The target was an SHS2 domain-containing protein from Streptomyces, and the sequence used may represent a single domain of it.

Target sequence: MTYAVADLGGGTTEVSVVADGVVQMTGYAGGGEASVGEFTPAQARELATALVRAADEAENLAPSEPVSVKAQDLRRGDVRDGDRSMTVDRVKVDEAISTAHVTWKSDAGRTWTQSYAMDTDIRLRRRGPQAAG

The site lay across several strands and their adjoining loops, on a surface that mixed charged and aromatic side chains with accessible backbone. The binder was an antibody Fv.

Starting design: VH: QVQLVQSGAEVKKPGSSVKVSCKSSGGNFKKSLFSWVRQAPGQGLDWMGGINVLYGKTAYAQKFQGRVTISADIFSNTAYMELNSLTSEDTAVYFCAREDLGLIDEYTLVWGQGTTVTVSS VL: QSALTQPPAVSGTPGQRVTISCSGSDSNDDILDVNWYQQFPGTAPKLLIYSNSRRPSVVPDRFSGSKSGTSASLAISGLQSEDEAEYYCAAIDVSKSEEVFGGGTQLTVL

A model of the two together, with the target as the first chain:
């Protein structure tokens, strides 16, 4: 099974089991060249831990200005400012009763929908990308 | 913890009105949605309408539009439903339900015990 | 006309797994997540499942929910005689500012 993650530069990183006791990580740059690393399961787990720690540090060391937006103005990809990363998956606004229904998604991919008064201030760690259509 | 206690049973004549109360305790009453749902004998659940208490904004099911008024009183923490021009078809148990707004990690939805309204001549 | 269709009845024997379906009549982005309610005779409904598949802590883990497309499902594993009740699905239709209930399903434990 191959796992793939897109990076900021339009490249991808792929992770797979290629032999007994060997985890392969392949990075693809925009020019089609690849870099390859091979890891034992223990080393792969160590790398995962390091990646999580670096992500936490990057969020703390390169703070975009926290922004506060109204619940009605949330969009897919907005990340809530708080203990846990919670990302907006979907927003549906019911203007007749001034209520925003926001579907949150955890890093593990679990979702739930919560109702907010439309003008509730929601603190965000960062805004999601603007809609590309 | 949120609790809802509704007013007692009522017997009404056709053409009259009924106003059912739903007193709420616990939580933040202002930041809540209330719904009113009725159930005729042997029938399913029939949504009547609801209110966003914070703004006093209401929505009503099409079949009740014009006959139902839903309101809330933040001083008594009580939601109300008034149904006018009663007929025997309005004989039912009337429930209120409350959902709290703004909770991210914990969803709450609580029902009242129901109020029986009997419409007969 | 309910936008949510449930079978009027299902049955099972103790220990079995049963499912109750809840089908939407159209593909509509404005129909929100499905809740499931349990109702015993003469009592108020009780929340079993919210957001399609989330379970309140007071609800036993043998109750589970799922949704795929316009179809939602409540599953009850390890069926017990105390599960005999009426079950309703419900969802909010934001385009109409209405909540819609399914017609209800009577579960009988044989």
């Amino acid at each position: 099974m191959t796992y793939a993650v897109a990076d900021l530069g339009g490249g991808t990183t792929e992770v797979s089991v290629v032999a007994d006791g060997v985890v392969q990580m392949t990075g693809y740059a925009g020019g089609g060249e690849a870099s390859v690393g091979e890891f034992t399961p223990a080393q792969a787990r160590e790398l995962a831990t390091a990646l999580v720690r670096a992500a936490d540090e990057a969020e703390n060391l390169a703070p975009s200005e926290p922004v506060s937006v109204k619940a009605q103005d949330l969009r897919r990809g907005d990340v809530r400012d708080g203990d846990r990363s919670m990302t907006v998956d979907r927003v549906k606004v019911d203007e007749a009763i001034s209520t925003a229904h926001v579907t949150w998604k955890s890093d593990a991919g679990r979702t739930w929908t919560q109702s907010y008064a439309m003008d509730t201030d929601i603190r965000l760690r960062r805004r999601g990308p603007q809609a590309a259509g | 913890q949120v609790q809802l206690v509704q007013s007692g049973a009522e017997v009404k004549k056709p053409g009259s009105s009924v106003k059912v109360s739903c007193k709420s305790s616990g939580g933040n009453f202002k930041k809540s949605l209330f719904s009113w749902v009725r159930q005729a004998p042997g029938q399913g659940l029939d949504w009547m309408g609801g209110i966003n208490v914070l703004y006093g904004k209401t929505a009503y099911a099409q079949k009740f539009q014009g006959r139902v008024t839903i309101s809330a009183d933040i001083f008594s923490n009580t939601a109300y439903m008034e149904l006018n021009s009663l007929t025997s078809e309005d004989t039912a148990v009337y429930f209120c339900a409350r959902e709290d707004l703004g909770l991210i990690d914990e969803y709450t939805l609580v029902w009242g015990q129901g109020t029986t309204v009997t419409v007969s001549s | 006309q309910s936008a949510l269709t449930q079978p009027p009845a299902v049955s099972g024997t103790p220990g079995q797994r049963v499912t109750i379906s809840c089908s939407g009549s159209d593909s509509n982005d404005d129909i929100l997540d499905v809740n499931w309610y349990q109702q015993f005779p003469g009592t108020a409904p009780k929340l079993l499942i919210y957001s399609n598949s989330r379970r309140p802590s007071v609800v036993p883990d043998r109750f589970s929910g799922s949704k795929s497309g316009t179809s939602a499902s409540l599953a009850i594993s390890g069926l017990q005689s105390e599960d005999e009740a009426e079950y309703y699905c419900a969802a909010i239709d934001v385009s109409k500012s209405e909540e819609v209930f399914g017609g209800g399903t009577q579960l009988t434990v044989l």

Residues are numbered sequentially along each chain, not by an antibody scheme. Binder residues are labelled heavy or light, and unlabelled residues belong to the target. All structures and effects on binding were computed rather than measured, and they may be mistaken. Each variant was made from, and compared with, the best design up to that point, called the baseline.

Light S97D, in CDR-L3, was predicted to diminish binding severely. The serine had formed a hydrogen bond with D94, and the variant could not be placed reliably on the target. Aspartate would set one carboxylate beside another, so charge repulsion may have compounded the loss of the hydroxyl donor.

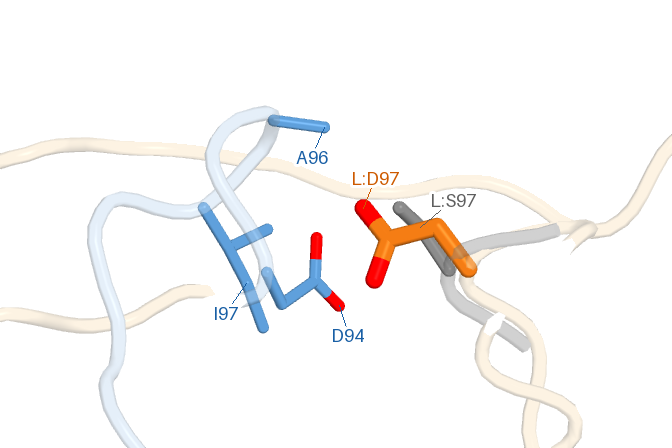
Light S97D laid onto the earlier pose near D94, A96 and I97, with the old side chain gray, the new one orange and target residues blue. Each close-up shows one of several predicted models, with close polar atoms joined by dashes; only those that persist from model to model count as bonds in the text.

The combination of heavy L33G/L103G and light S51Y was far less likely to bind, by the model. Heavy L33 in CDR-H1 had grazed T99 and S115, and the backbone of heavy L103 in CDR-H3 had hydrogen-bonded to Q114. Light S51 in CDR-L2 had rested against W112 while bonding to the T113 backbone. No dependable complex emerged. The glycines may have loosened their loops and the tyrosine may have been too bulky, but these effects could not be separated.

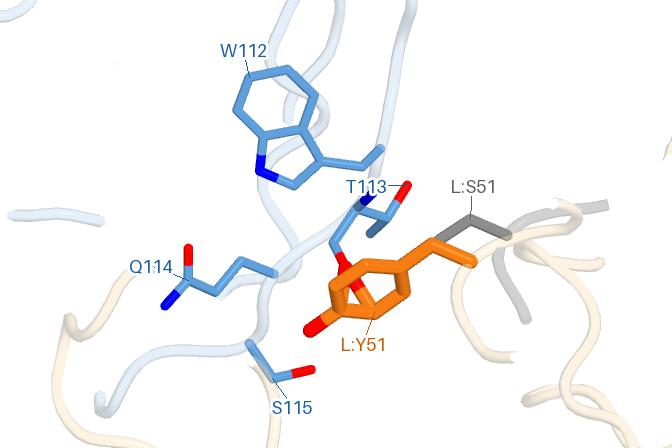
Light S51Y with W112, T113, Q114 and S115.

Light R54F, in CDR-L2, left predicted binding essentially unchanged and was not kept. The arginine had contacted W112 and hydrogen-bonded to the T111 backbone, but its positive charge lay close to R110. Phenylalanine lay against both R110 and W112, and light S53 gained hydrogen bonds to R110. These gains and the relief of repulsion may have been offset by losing the T111 bond and the bond from heavy L103 to Q114.

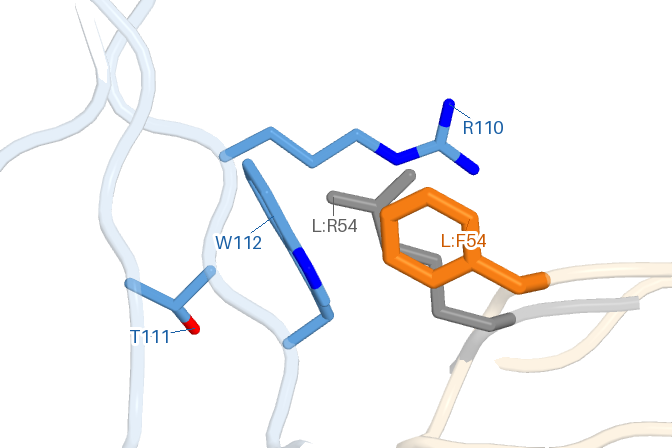
Light R54F with R110, T111 and W112.

With light S97G, the model made binding much less likely and gave no trustworthy pose. Glycine removed the hydroxyl that had bonded to D94 without adding any charge. Since aspartate had also fared badly, the serine itself appeared to matter, through its hydrogen bond or its influence on the shape of CDR-L3.

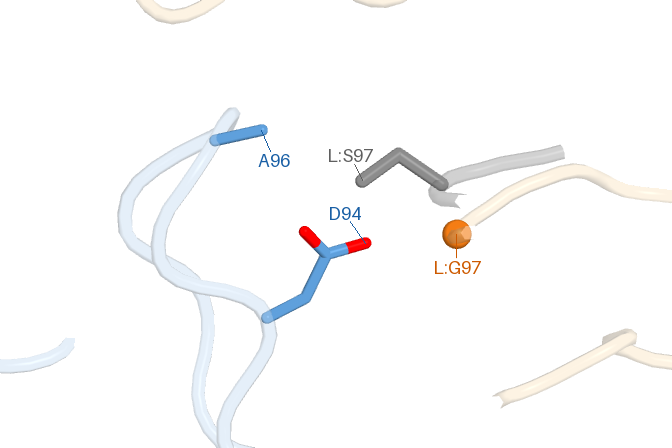
Light S97G laid onto the earlier pose near D94 and A96.

Heavy L101R, in CDR-H3, was predicted to diminish binding sharply. Leucine had sat against S115 and Y116, whereas the arginine variant had no well-defined placement. A long, charged side chain was probably hard to accommodate where the loop approached the target strand so closely.

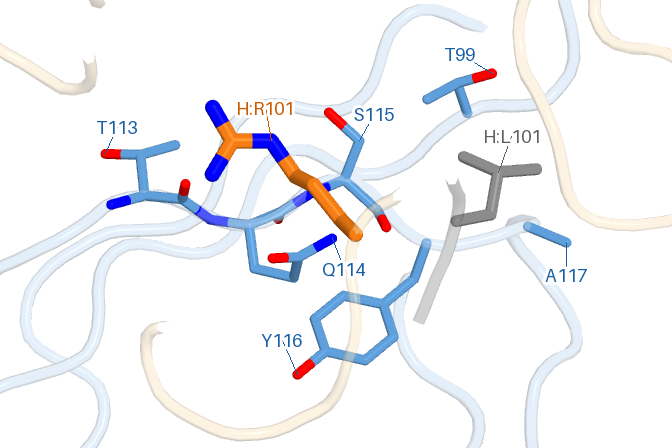
Heavy L101R laid onto the earlier pose near T99 and T113 through A117.

Heavy L101V was also far less likely to bind, by the model, and its contacts could not be assigned. Valine is nonpolar but shorter than leucine and branched next to the backbone, so it may have failed to reach S115 and Y116 or strained the loop. Hydrophobicity alone seemed insufficient here.

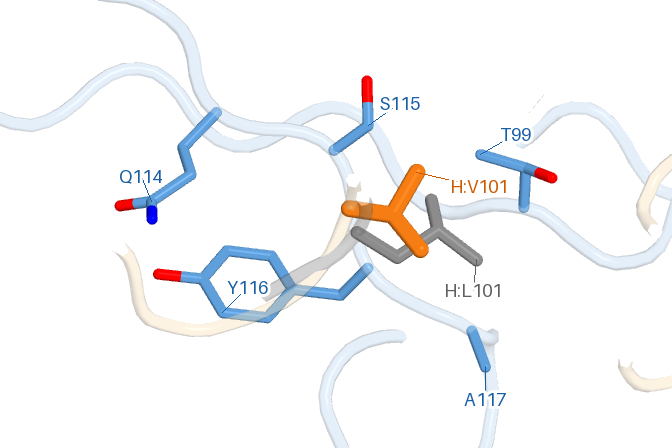
Heavy L101V with T99 and Q114 through A117.

Heavy K31N/Y107F together with light R54F was predicted to boost binding and became the baseline. In CDR-H1, heavy N31 brushed A117, where the lysine had made no lasting contact. In CDR-H3, heavy F107 gave up the tyrosine's marginal contact with Q114. Light F54 lay against R110, T111 and W112, again removing the pairing of like charges. The backbones of heavy I104 and light S53 gained hydrogen bonds to Q114 and R110, respectively. Light R54F alone had been neutral, so the benefit presumably involved one or both heavy substitutions, but no single change could be credited.

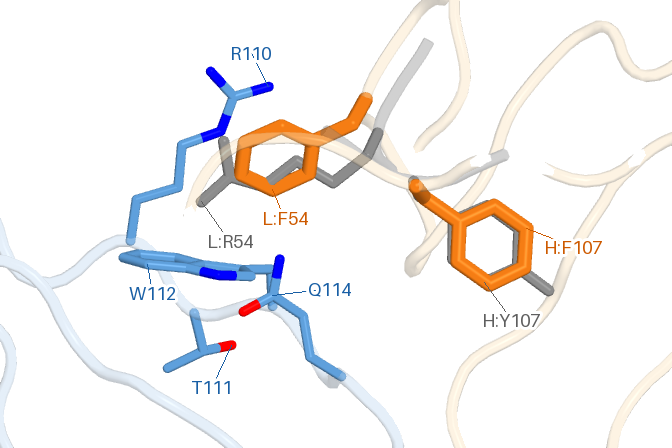
Light R54F and heavy Y107F with R110, T111, W112 and Q114.

Heavy I104F, in CDR-H3, made the design more likely to bind, by the model, and was carried forward. Isoleucine had contacted R80 and M86, with a backbone hydrogen bond to Q114. Phenylalanine preserved these interactions, reached W104, Y116 and I122, and added a backbone hydrogen bond to W112. The larger ring appeared to fill a mostly nonpolar, aromatic pocket that isoleucine had only partly occupied.

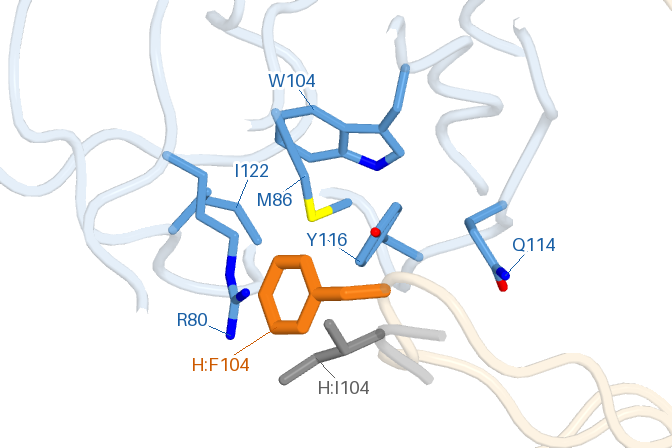
Heavy I104F with R80, M86, W104, Q114, Y116 and I122.

Predicted binding was diminished by heavy F104E, so the phenylalanine stayed. Glutamate formed a salt bridge with R80 but lost the rest of the pocket and both backbone hydrogen bonds. Nearby, the heavy L103 backbone switched from Y116 to Q114, heavy D105 lost its salt bridge with R84, and heavy E106 lost its backbone bond to Q114. One new charge pair apparently could not replace the buried ring and the loop arrangement it supported.

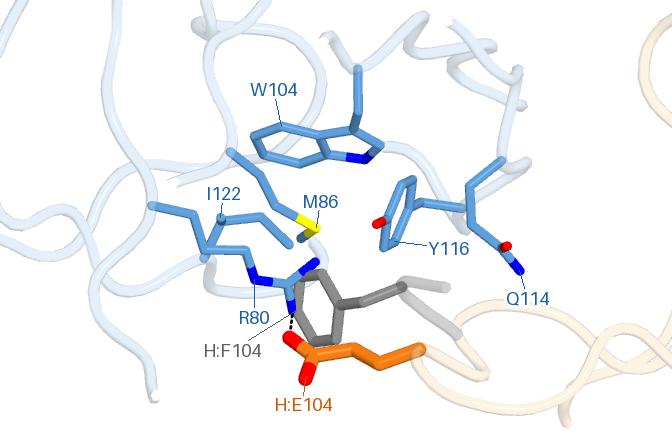
Heavy F104E with R80, M86, W104, Q114, Y116 and I122.

Heavy E106S was about as likely to bind as the baseline, by the model, and was not adopted. This CDR-H3 position bonded to Q114 through its backbone, which serine did as well, suggesting that the side chain mattered little. Light L32 lost its contact with K92 at no evident cost.

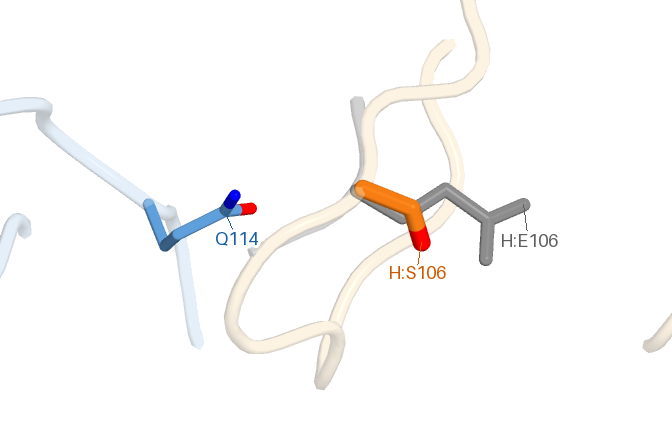
Heavy E106S with Q114.

Heavy L101M was predicted to boost binding and entered the baseline. Methionine kept the contacts with S115 and Y116 and extended them to A117, although light D33 lost a hydrogen bond to the T113 backbone. Its flexible, unbranched chain plausibly followed the strand better than leucine, offering reach that valine lacked without the charge of arginine.

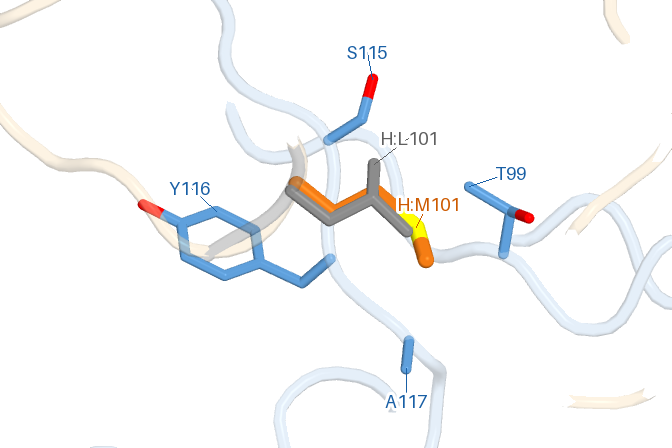
Heavy L101M with T99, S115, Y116 and A117.

By the model, heavy D105P in CDR-H3 was less likely to bind. Aspartate had formed a salt bridge with R84, while proline made no persistent contact. The neighbouring heavy F104 lost its backbone bonds to W112 and Q114, and the heavy L103 backbone moved its bond from Y116 to Q114. Proline thus removed a charge pair and, by restricting the backbone, probably distorted the loop as well.

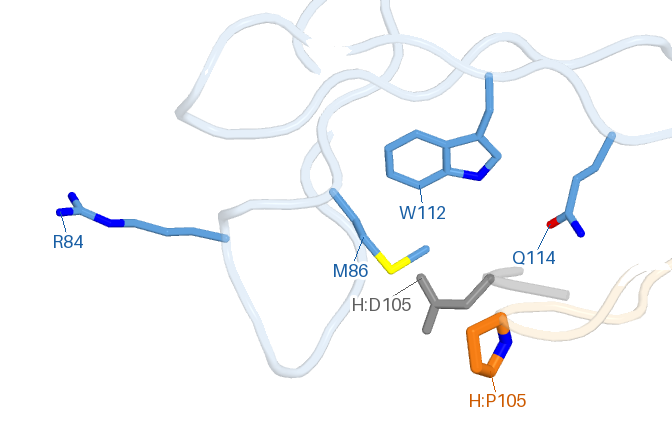
Heavy D105P with R84, M86, W112 and Q114.

Heavy Y55G with light D29N/S97T was predicted to diminish binding greatly, and no reliable pose was found. Heavy Y55 in CDR-H2 had covered S98, A117 and D119, hydrogen-bonding to both the side chain and backbone of D119. Light D29 in CDR-L1 had formed salt bridges with R90 and K92, and light S97 had bonded to D94. Glycine removed the ring, asparagine removed the charge, and threonine added a methyl group beside the hydroxyl. Any of these could have contributed.

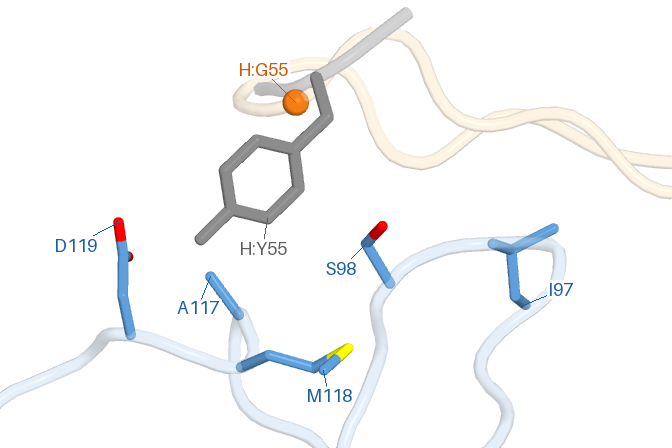
Heavy Y55G laid onto the earlier pose near I97, S98, A117, M118 and D119.

Light D33T, in CDR-L1, had little effect on predicted binding, and the baseline was retained. The aspartate's hydrogen bond to T113 gave way to a glancing contact, and light V94 no longer lay against K92. Neither interaction appeared essential in this setting.

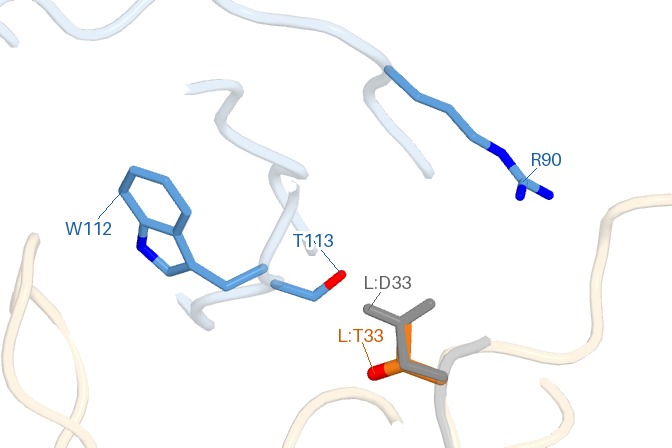
Light D33T with R90, W112 and T113.

The variant carrying heavy Y55E and light D29N/F54Y was much less likely to bind, by the model, and its position on the target was uncertain. Glutamate would replace the tyrosine's ring and hydrogen bonds with a negative charge near D119. Asparagine could not keep the salt bridges to R90 and K92, and light F54Y added a hydroxyl to the ring that had contacted R110, T111 and W112. Both variants altering heavy Y55 also contained light D29N, so the separate importance of those positions remained unresolved.

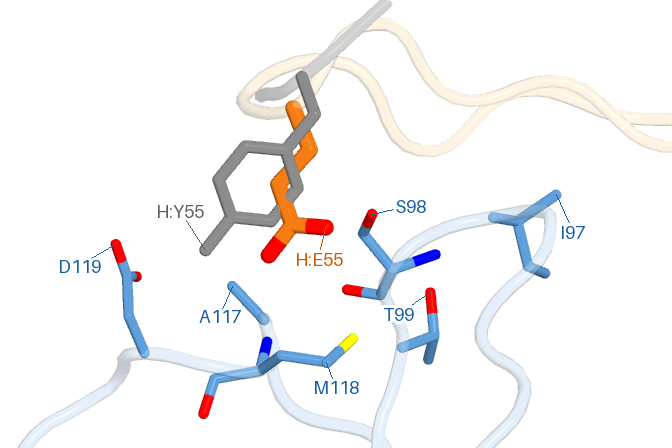
Heavy Y55E laid onto the earlier pose near I97 through T99 and A117 through D119.

Heavy G102N, in CDR-H3, was predicted neither to boost nor to diminish binding appreciably, and was not kept. The backbone-to-backbone hydrogen bond with S115 survived, while asparagine added contacts with Y116 and T120 and a bond to the A117 backbone. The contacts did not explain why these additions brought no benefit.

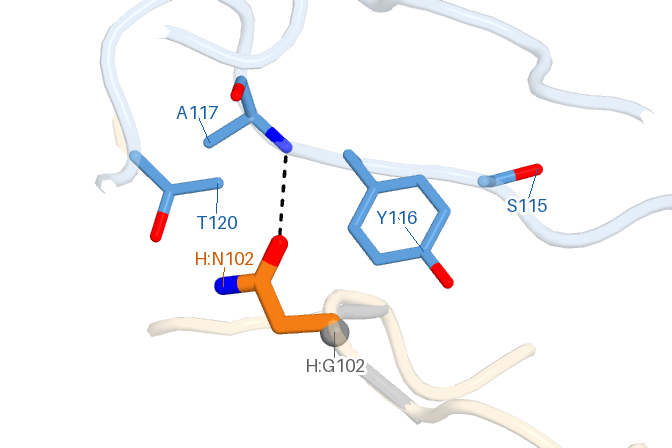
Heavy G102N with S115, Y116, A117 and T120.

Heavy L103F strongly diminished predicted binding. The leucine's backbone bond to Y116 was replaced by contact between the phenylalanine and Q114. Heavy F104 lost its bond to W112 and its contact with I122, and heavy D105 lost its salt bridge with R84. Accommodating the larger ring may have displaced this stretch of CDR-H3.

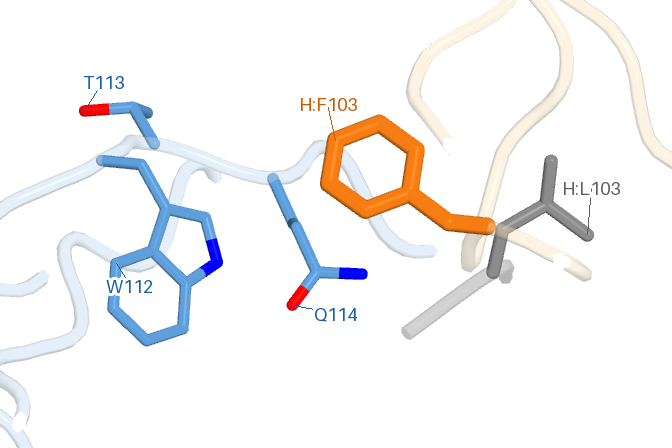
Heavy L103F with W112, T113 and Q114.

The best design overall carried heavy K31N/L101M/I104F/Y107F and light R54F. By the model, it was far more likely to bind than the starting design, and its interface was predicted with confidence.

Final design: VH: QVQLVQSGAEVKKPGSSVKVSCKSSGGNFKNSLFSWVRQAPGQGLDWMGGINVLYGKTAYAQKFQGRVTISADIFSNTAYMELNSLTSEDTAVYFCAREDMGLFDEFTLVWGQGTTVTVSS VL: QSALTQPPAVSGTPGQRVTISCSGSDSNDDILDVNWYQQFPGTAPKLLIYSNSFRPSVVPDRFSGSKSGTSASLAISGLQSEDEAEYYCAAIDVSKSEEVFGGGTQLTVL

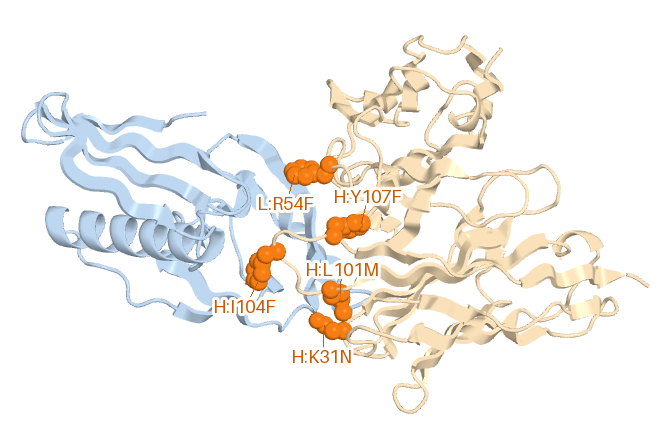
The final complex, with the target pale blue, the binder pale orange and side chains that differ from the start as orange spheres.

Against this target, the predictions favored a CDR-H3 whose backbone hydrogen-bonded along the strand from W112 to Y116. They preferred an aromatic ring at heavy 104, in the pocket lined by M86, W104, Y116 and I122, and a long, flexible, nonpolar side chain at heavy 101. Leucine at heavy 103 and aspartate at heavy 105, facing R84, were best retained, as was serine at light 97 opposite D94. Phenylalanine at light 54 suited the surface around R110 and W112, although it was part of a gain only in combination. Evidence from combined substitutions also supported keeping tyrosine at heavy 55, a small residue at light 51 and an acid at light 29 near R90 and K92.

Heavy 102, heavy 106 and light 33 each tolerated the substitution tried without benefiting from it. The predictions disfavored arginine or valine at heavy 101, an acid in the aromatic pocket, aspartate or glycine at light 97, and added bulk at heavy 103 or proline at heavy 105, both of which disturbed the loop's backbone hydrogen bonds.